# Shaping a minibinder against a nuclear transport factor 2 family protein

Our target is a nuclear transport factor 2 family protein from Hyphomicrobiales. The site we are looking at combines a helical face with neighboring loops and strands, and mixes greasy side chains with charged ones.

Here is the target: MMPDRKRVESLVQHTVEGRLIEALETFYHEDVVMQENNLPPRIGLAASIERQKMAKAAAMEIHEIKAASVLIDGDRAAIEWHAEWTLPNGTRVRIEEVALQTWKGDRIIHERFFYDMSPLIGAGIEPQ

And here is our starting design, a helical minibinder of 66 residues: LSPEDRQLVLDMRTKIAANPGEVPLEEKEAGLARLAPKIDEMSPENQEFIRVLKPFLAAERRQAAR

A model of the two together, with the target as the first chain:
Amino acid sequence: MMPDRKRVESLVQHTVEGRLIEALETFYHEDVVMQENNLPPRIGLAASIERQKMAKAAAMEIHEIKAASVLIDGDRAAIEWHAEWTLPNGTRVRIEEVALQTWKGDRIIHERFFYDMSPLIGAGIEPQ
Amino acid sequence: LSPEDRQLVLDMRTKIAANPGEVPLEEKEAGLARLAPKIDEMSPENQEFIRVLKPFLAAERRQAAR
């Protein structure tokens, strides 16, 4: 069963409200593959839940999470996310990204995020 | 907690919050190994970060083994 718009919009509402672990548990398959840009993909929902717990524990301050666009075509959805937060070192960053999703029934089996790394590099992140 | 270790905690939190995948796994594991024995010297916020960091790195290590 392909996702209907109401299901995708429910995912969006969870995310905007910061209910991120609940969103992972509700809308994602146990075997989901998630990928940021060209980094190695994360395999399985458990790994993505651990990543989300770790991001929360890093204690960044979130100013905005917004879905600027929601596009649905068959089993694919594309969400344009706008997010802004302050990193633990006090640096304020803004990312605008696209999450490209493949749904299998009422849950996501694959999601890849595409975004410009430049704001994060400017926040003092050094590849060493 | 020495100034160097305090700065290391802040640097790790900042890098991981910004882009956890860009930090090499071995670098994160080395930071945890250095900081974990000193957890009682840390603020509650940093203690929580260290406690969460361990299972996160274990999951990342499992992914790297695939």

Every structure and binding effect you will meet is a computed prediction, and nothing has been measured.

At the outset, the binder's first helix lies against target A58, L87, P88 and N89. Its third helix runs along the target helix bearing E50, R51 and M54, and the loop after its first helix approaches target L39 and R51. Each trial mutates the running best, which for now is this design.

## Trial 1: R13→F

We would expect the R13→F variant to bind far more weakly than the running best. In the first helix, the arginine hydrogen-bonds to the backbone of target A58 and rests against target P88. Phenylalanine's ring cannot make that bond, which may be why the binder finds no reliable placement. We keep the arginine.

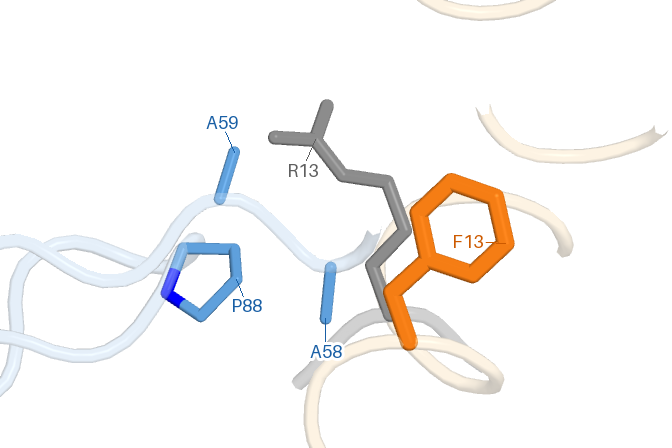
R13→F is laid onto the earlier pose near target A58, A59 and P88, with the old side chain gray, the new one orange and the target blue. Only one of the repeated predictions is pictured each time, with dashes for its possible hydrogen bonds; the description keeps to bonds found in a majority of the models.

## Trial 2: K15→Y and P20→G

The interface after K15→Y and P20→G is plausibly more stable. In the first helix, tyrosine keeps lysine's contact with target I125. In the loop, glycine gives up proline's contact with target R51. Elsewhere, binder N19 gains a hydrogen bond to target E36, and binder E60 a salt bridge to target R42. A more flexible loop may help, but we cannot divide the credit. Both mutations go forward.

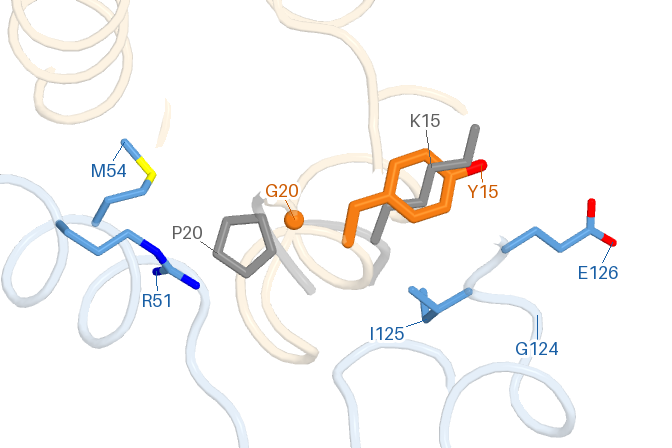
P20→G and K15→Y are shown with target R51, M54 and I125.

## Trial 3: R13→P and I16→F

Relative to the running best, R13→P with I16→F seems to strongly disfavor complex formation, and no convincing arrangement emerges. Proline removes the arginine's bond to target A58 and tends to disrupt helices. Phenylalanine brings extra bulk where isoleucine, one turn along, fits against target M54 and A58. Either could be responsible, and we keep neither.

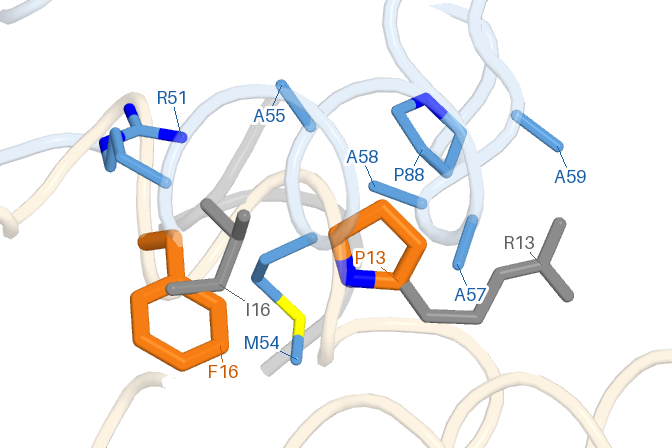
R13→P and I16→F are overlaid on the earlier pose beside target M54, A58 and P88.

## Trial 4: A59→S

With A59→S, we would expect tighter binding. This alanine in the binder's third helix has no lasting contact, while serine just grazes target A47. Binder F56 picks up target E50, and binder A18 leaves target I125. A small hydroxyl may suit this polar edge, though the contacts hardly explain the gain. Serine joins the running best.

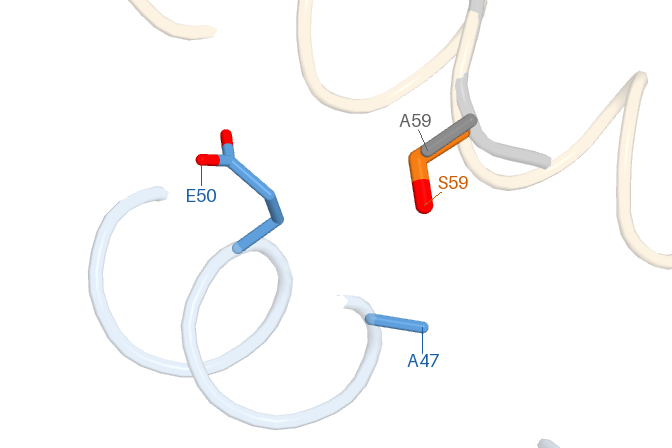
A59→S is shown next to target A47 and E50.

## Trial 5: E22→P

After E22→P, the interface is plausibly much less stable. The loop glutamate brushes target L39 and M117, whereas proline brushes target I121 and I125. The whole binder shifts, and its R13 stops nestling against target A58. In this particular sequence, a stiffer loop may steer the helices out of position. The running best stays.

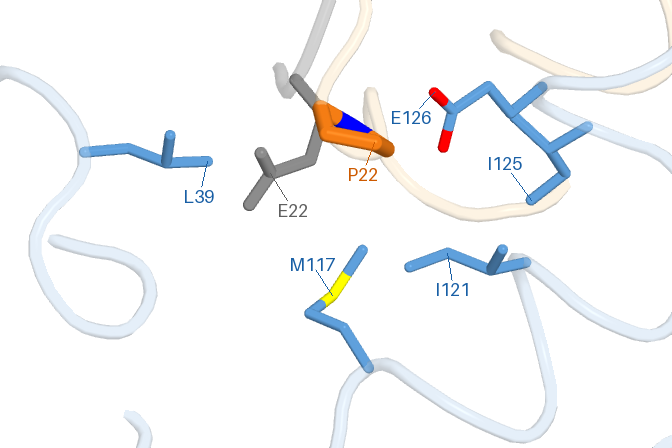
E22→P is shown among target L39, M117, I121 and I125.

## Trial 6: N19→F and K54→R

Together, N19→F and K54→R appear to work heavily against complex formation, leaving the binder's position uncertain. The loop asparagine is by now hydrogen-bonded to target Y115, something phenylalanine cannot do. The lysine, in the third helix, has no persistent contact. That makes the loop mutation the likelier cause, but it is not isolated. We discard both.

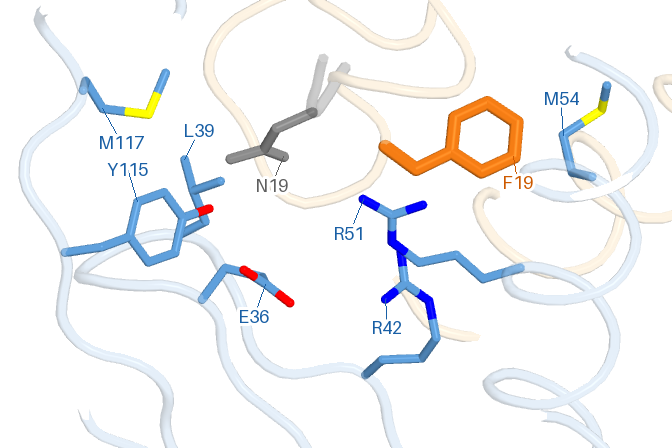
N19→F is placed on the earlier pose near target E36, R51 and Y115.

## Trial 7: F49→I and R66→V

The variant with F49→I and R66→V is expected to bind far more weakly. The phenylalanine in the third helix covers target M54, A57 and A58, while the terminal arginine only skims target I43. With both replaced, we get no trustworthy complex. Isoleucine may be too short to span that nonpolar patch, although valine could share the blame. Neither is kept.

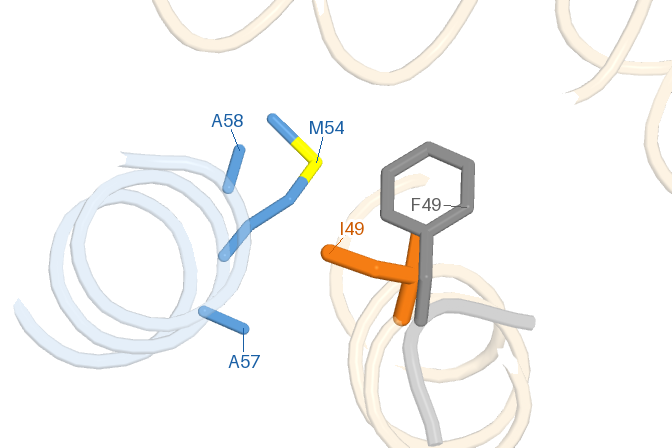
F49→I is shown against target M54, A57 and A58.

## Trial 8: E60→N

The interface after E60→N is plausibly far less stable. This glutamate in the third helix forms the salt bridge with target R42. Asparagine is shorter and neutral, and with it the model cannot settle on a binding position. Polarity alone, we can infer, does not replace that charge pair. Glutamate stays.

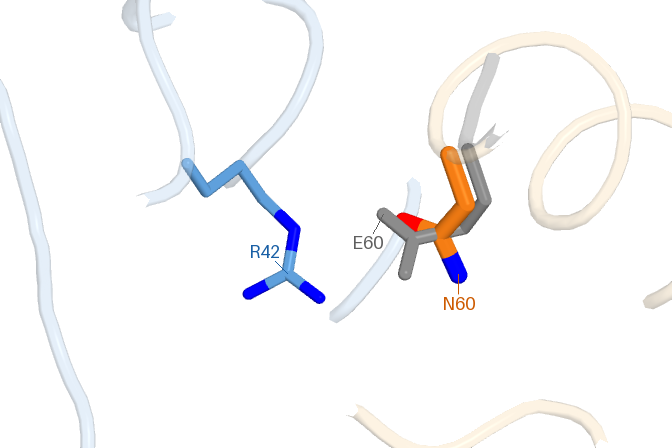
E60→N is superimposed on the earlier pose beside target R42.

## Trial 9: F56→W and E60→W

The pair F56→W and E60→W seems to disfavor the complex sharply, and again no dependable placement appears. Phenylalanine lies across target E50, R51 and M54, where a larger ring might not fit. But the salt bridge to target R42 also goes, and that alone could account for the result. We drop both.

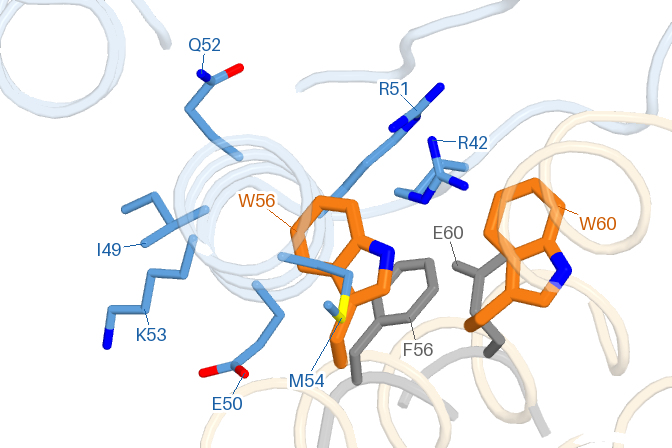
F56→W and E60→W are laid over the earlier pose near target R42, E50, R51 and M54.

## Trial 10: N19→R and V52→I

We would expect the N19→R and V52→I variant to bind about as tightly as the running best. In the loop, arginine trades the hydrogen bond to target Y115 for a salt bridge with target E97, and leans on target Y115 and L120. In the third helix, isoleucine meets target K53, M54 and A57, just as valine does. Binder L10 loses target N89. New contacts need not bring a net gain, and we keep neither mutation.

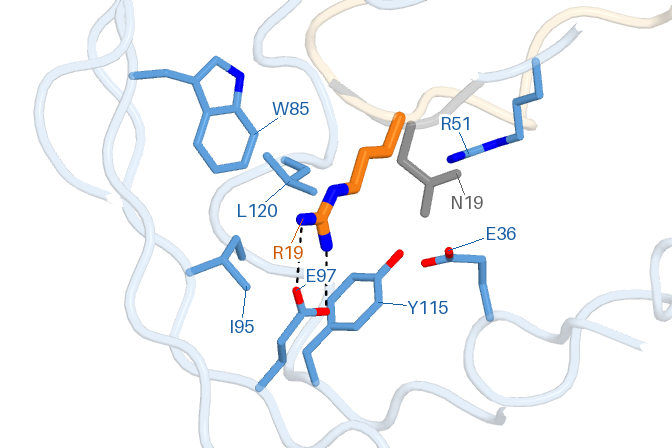
N19→R is shown with target E97, Y115 and L120.

## Trial 11: K28→F

With K28→F, the interface is plausibly more stable. Lysine in the second helix makes no regular contact, but phenylalanine reaches target P127, and aromatic rings often sit well on proline. Binder E27, E45 and R66 also gain contacts with target Q128, A59 and P41, respectively, while binder N19 loses its bond to target Y115. The benefit may therefore be spread around. We carry phenylalanine forward.

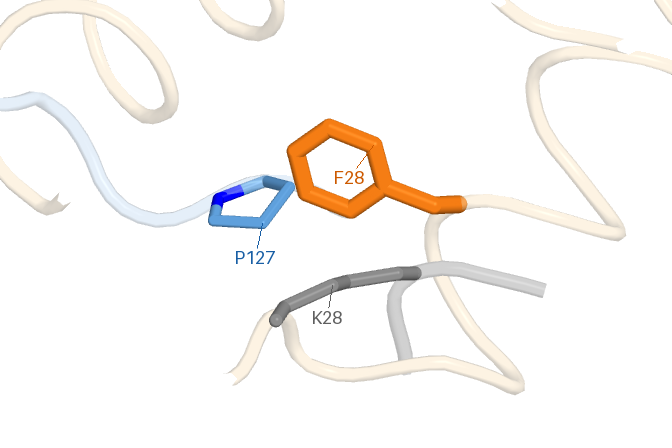
K28→F is shown beside target P127.

## Trial 12: E60→Y

Compared with the running best, E60→Y seems to disfavor complex formation greatly. The salt bridge to target R42 disappears, and tyrosine finds no steady partner. Nearby, binder S59 loses target E50, and binder Q63 loses target R42. As with asparagine, the missing negative charge is the simplest explanation. We retain glutamate.

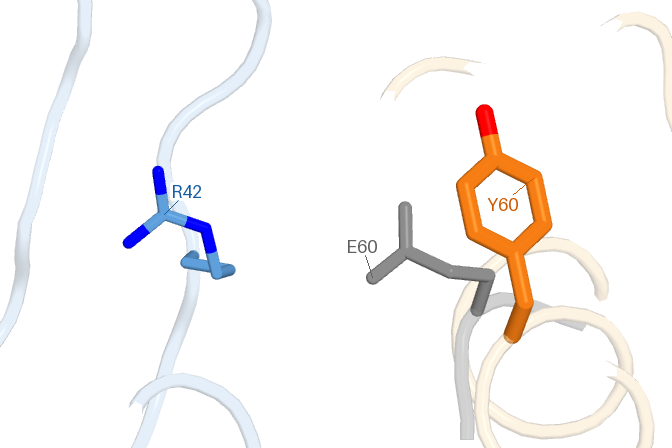
E60→Y is shown alongside target R42.

## Trial 13: Y15→N

The Y15→N variant is predicted to bind about as tightly as before. Tyrosine, in the first helix, now rests on target P127, while asparagine only grazes target I125. Binder I16 gains target R51, and binder E27 loses target Q128. The ring looks dispensable here, but with no advantage to switching, tyrosine stays.

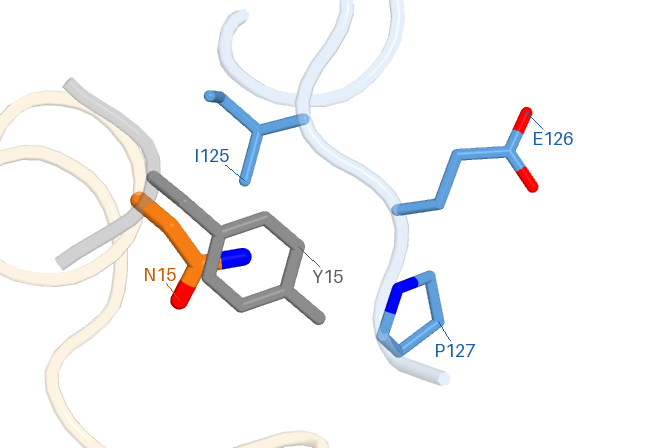
Y15→N is shown near target I125, E126 and P127.

## Trial 14: D11→R and E22→P

The interface after D11→R and E22→P is plausibly more stable. In the first helix, arginine gives up aspartate's contact with target I125. In the loop, proline settles against target P40, which glutamate only brushes, and binder G20 gains a backbone hydrogen bond to target R42. Both mutations go forward.

Remember that this same proline fares badly in trial 5. It now has R11 and F28 for company, so context evidently matters, though we cannot say which makes the difference.

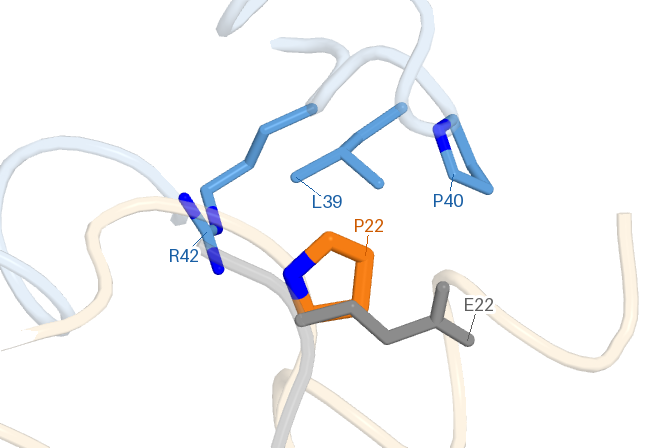
E22→P is shown with target L39, P40 and R42.

## Trial 15: L1→M and P22→L

Relative to the running best, L1→M with P22→L seems to disfavor the complex strongly, and no credible placement remains. The binder's first residue has no stable contact to lose. Leucine at 22, however, replaces the ring touching target P40 and loosens the backbone, so I suspect the loop, without proof. Neither mutation is retained.

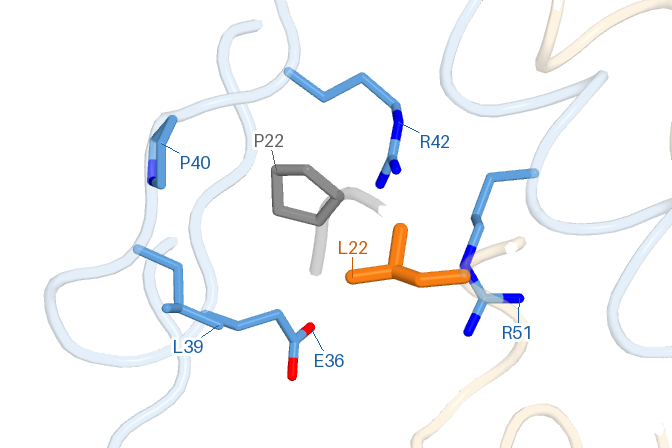
P22→L is overlaid on the earlier pose near target L39, P40 and R42.

## Trial 16: F56→K

We would expect F56→K to weaken binding considerably. Lysine still touches target E50 and M54, but loses the ring's contact with target R51. The salt bridge from binder E60 goes too, as does binder A17's backbone bond to target W85. A flexible, positive side chain probably makes a poor substitute for a flat ring beside target arginines. Phenylalanine stays.

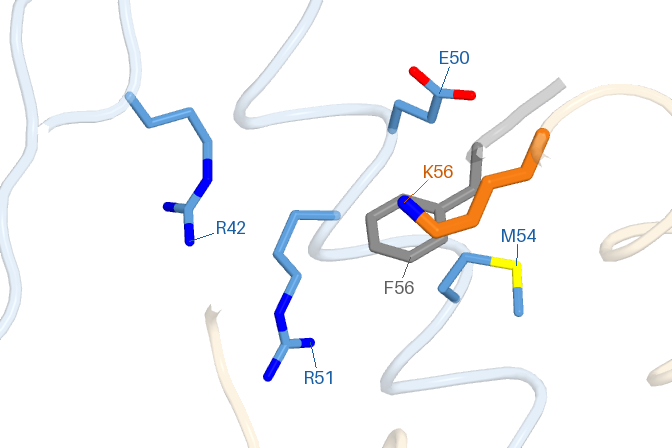
F56→K is shown among target R42, E50, R51 and M54.

## Trial 17: A17→P

After A17→P, the interface is plausibly less stable. Alanine, late in the first helix, tucks against target M60 and P88 and makes that backbone bond to target W85. Proline touches target A58, M60 and L87 but loses the bond. Binder I16 and F49 also lose target A58, and binder G20 loses target R42, suggesting a distorted helix end. We keep alanine.

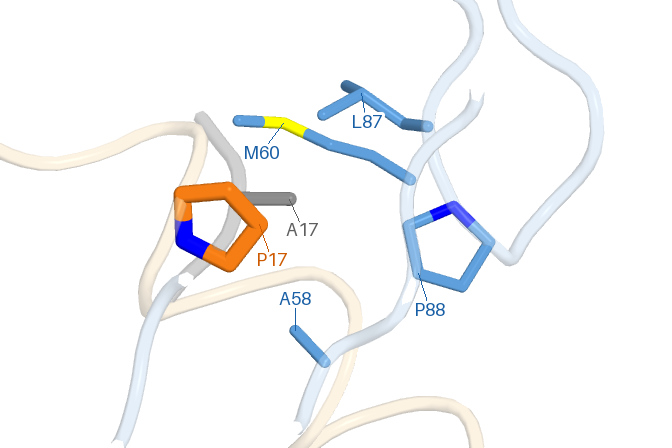
A17→P is shown with target A58, M60, L87 and P88.

## What this target wants

The best design overall comes from trial 14. It carries D11→R, K15→Y, P20→G, E22→P, K28→F and A59→S, and is predicted to bind far better than the start, with a confidently modelled interface.

Here is its sequence: LSPEDRQLVLRMRTYIAANGGPVPLEEFEAGLARLAPKIDEMSPENQEFIRVLKPFLASERRQAAR

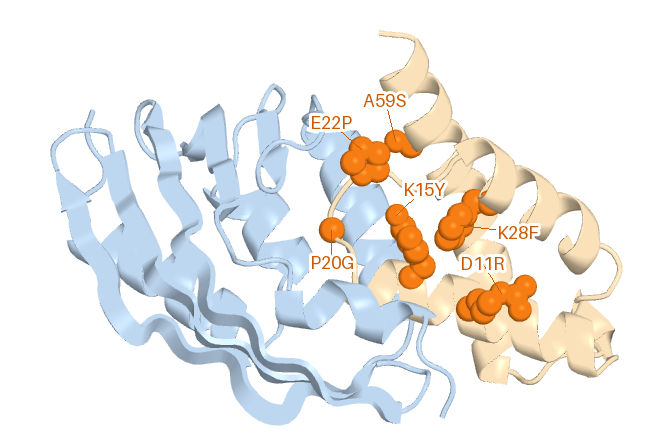
The final complex shows the target in pale blue and the binder in pale orange, with side chains that differ from the start as orange spheres.

So what do the predictions favor? First, nonpolar cover for target M54, A57 and A58, supplied between them by binder I16, F49, V52, L53 and F56. The case for a phenylalanine ring is clearest at binder position 56.

Second, they favor specific polar partners: glutamate at binder position 60 for target R42, and arginine at 13 for the backbone of target A58. Binder T14 and Q63 add hydrogen bonds to the backbones of target N89 and I43, though neither is tested.

Third, they favor a close backbone fit, with binder A17 bonding to target W85 and G20 to target R42 and R51. Proline at binder position 22 suits target P40, but only in a compatible sequence. At the edges, serine at 59 and phenylalanine at 28 help, although the ring's own contact is not evident in the final model, and position 15 is forgiving.

The predictions argue against neutralizing binder E60, replacing R13 with a nonpolar residue, or putting lysine at 56 or proline at 17.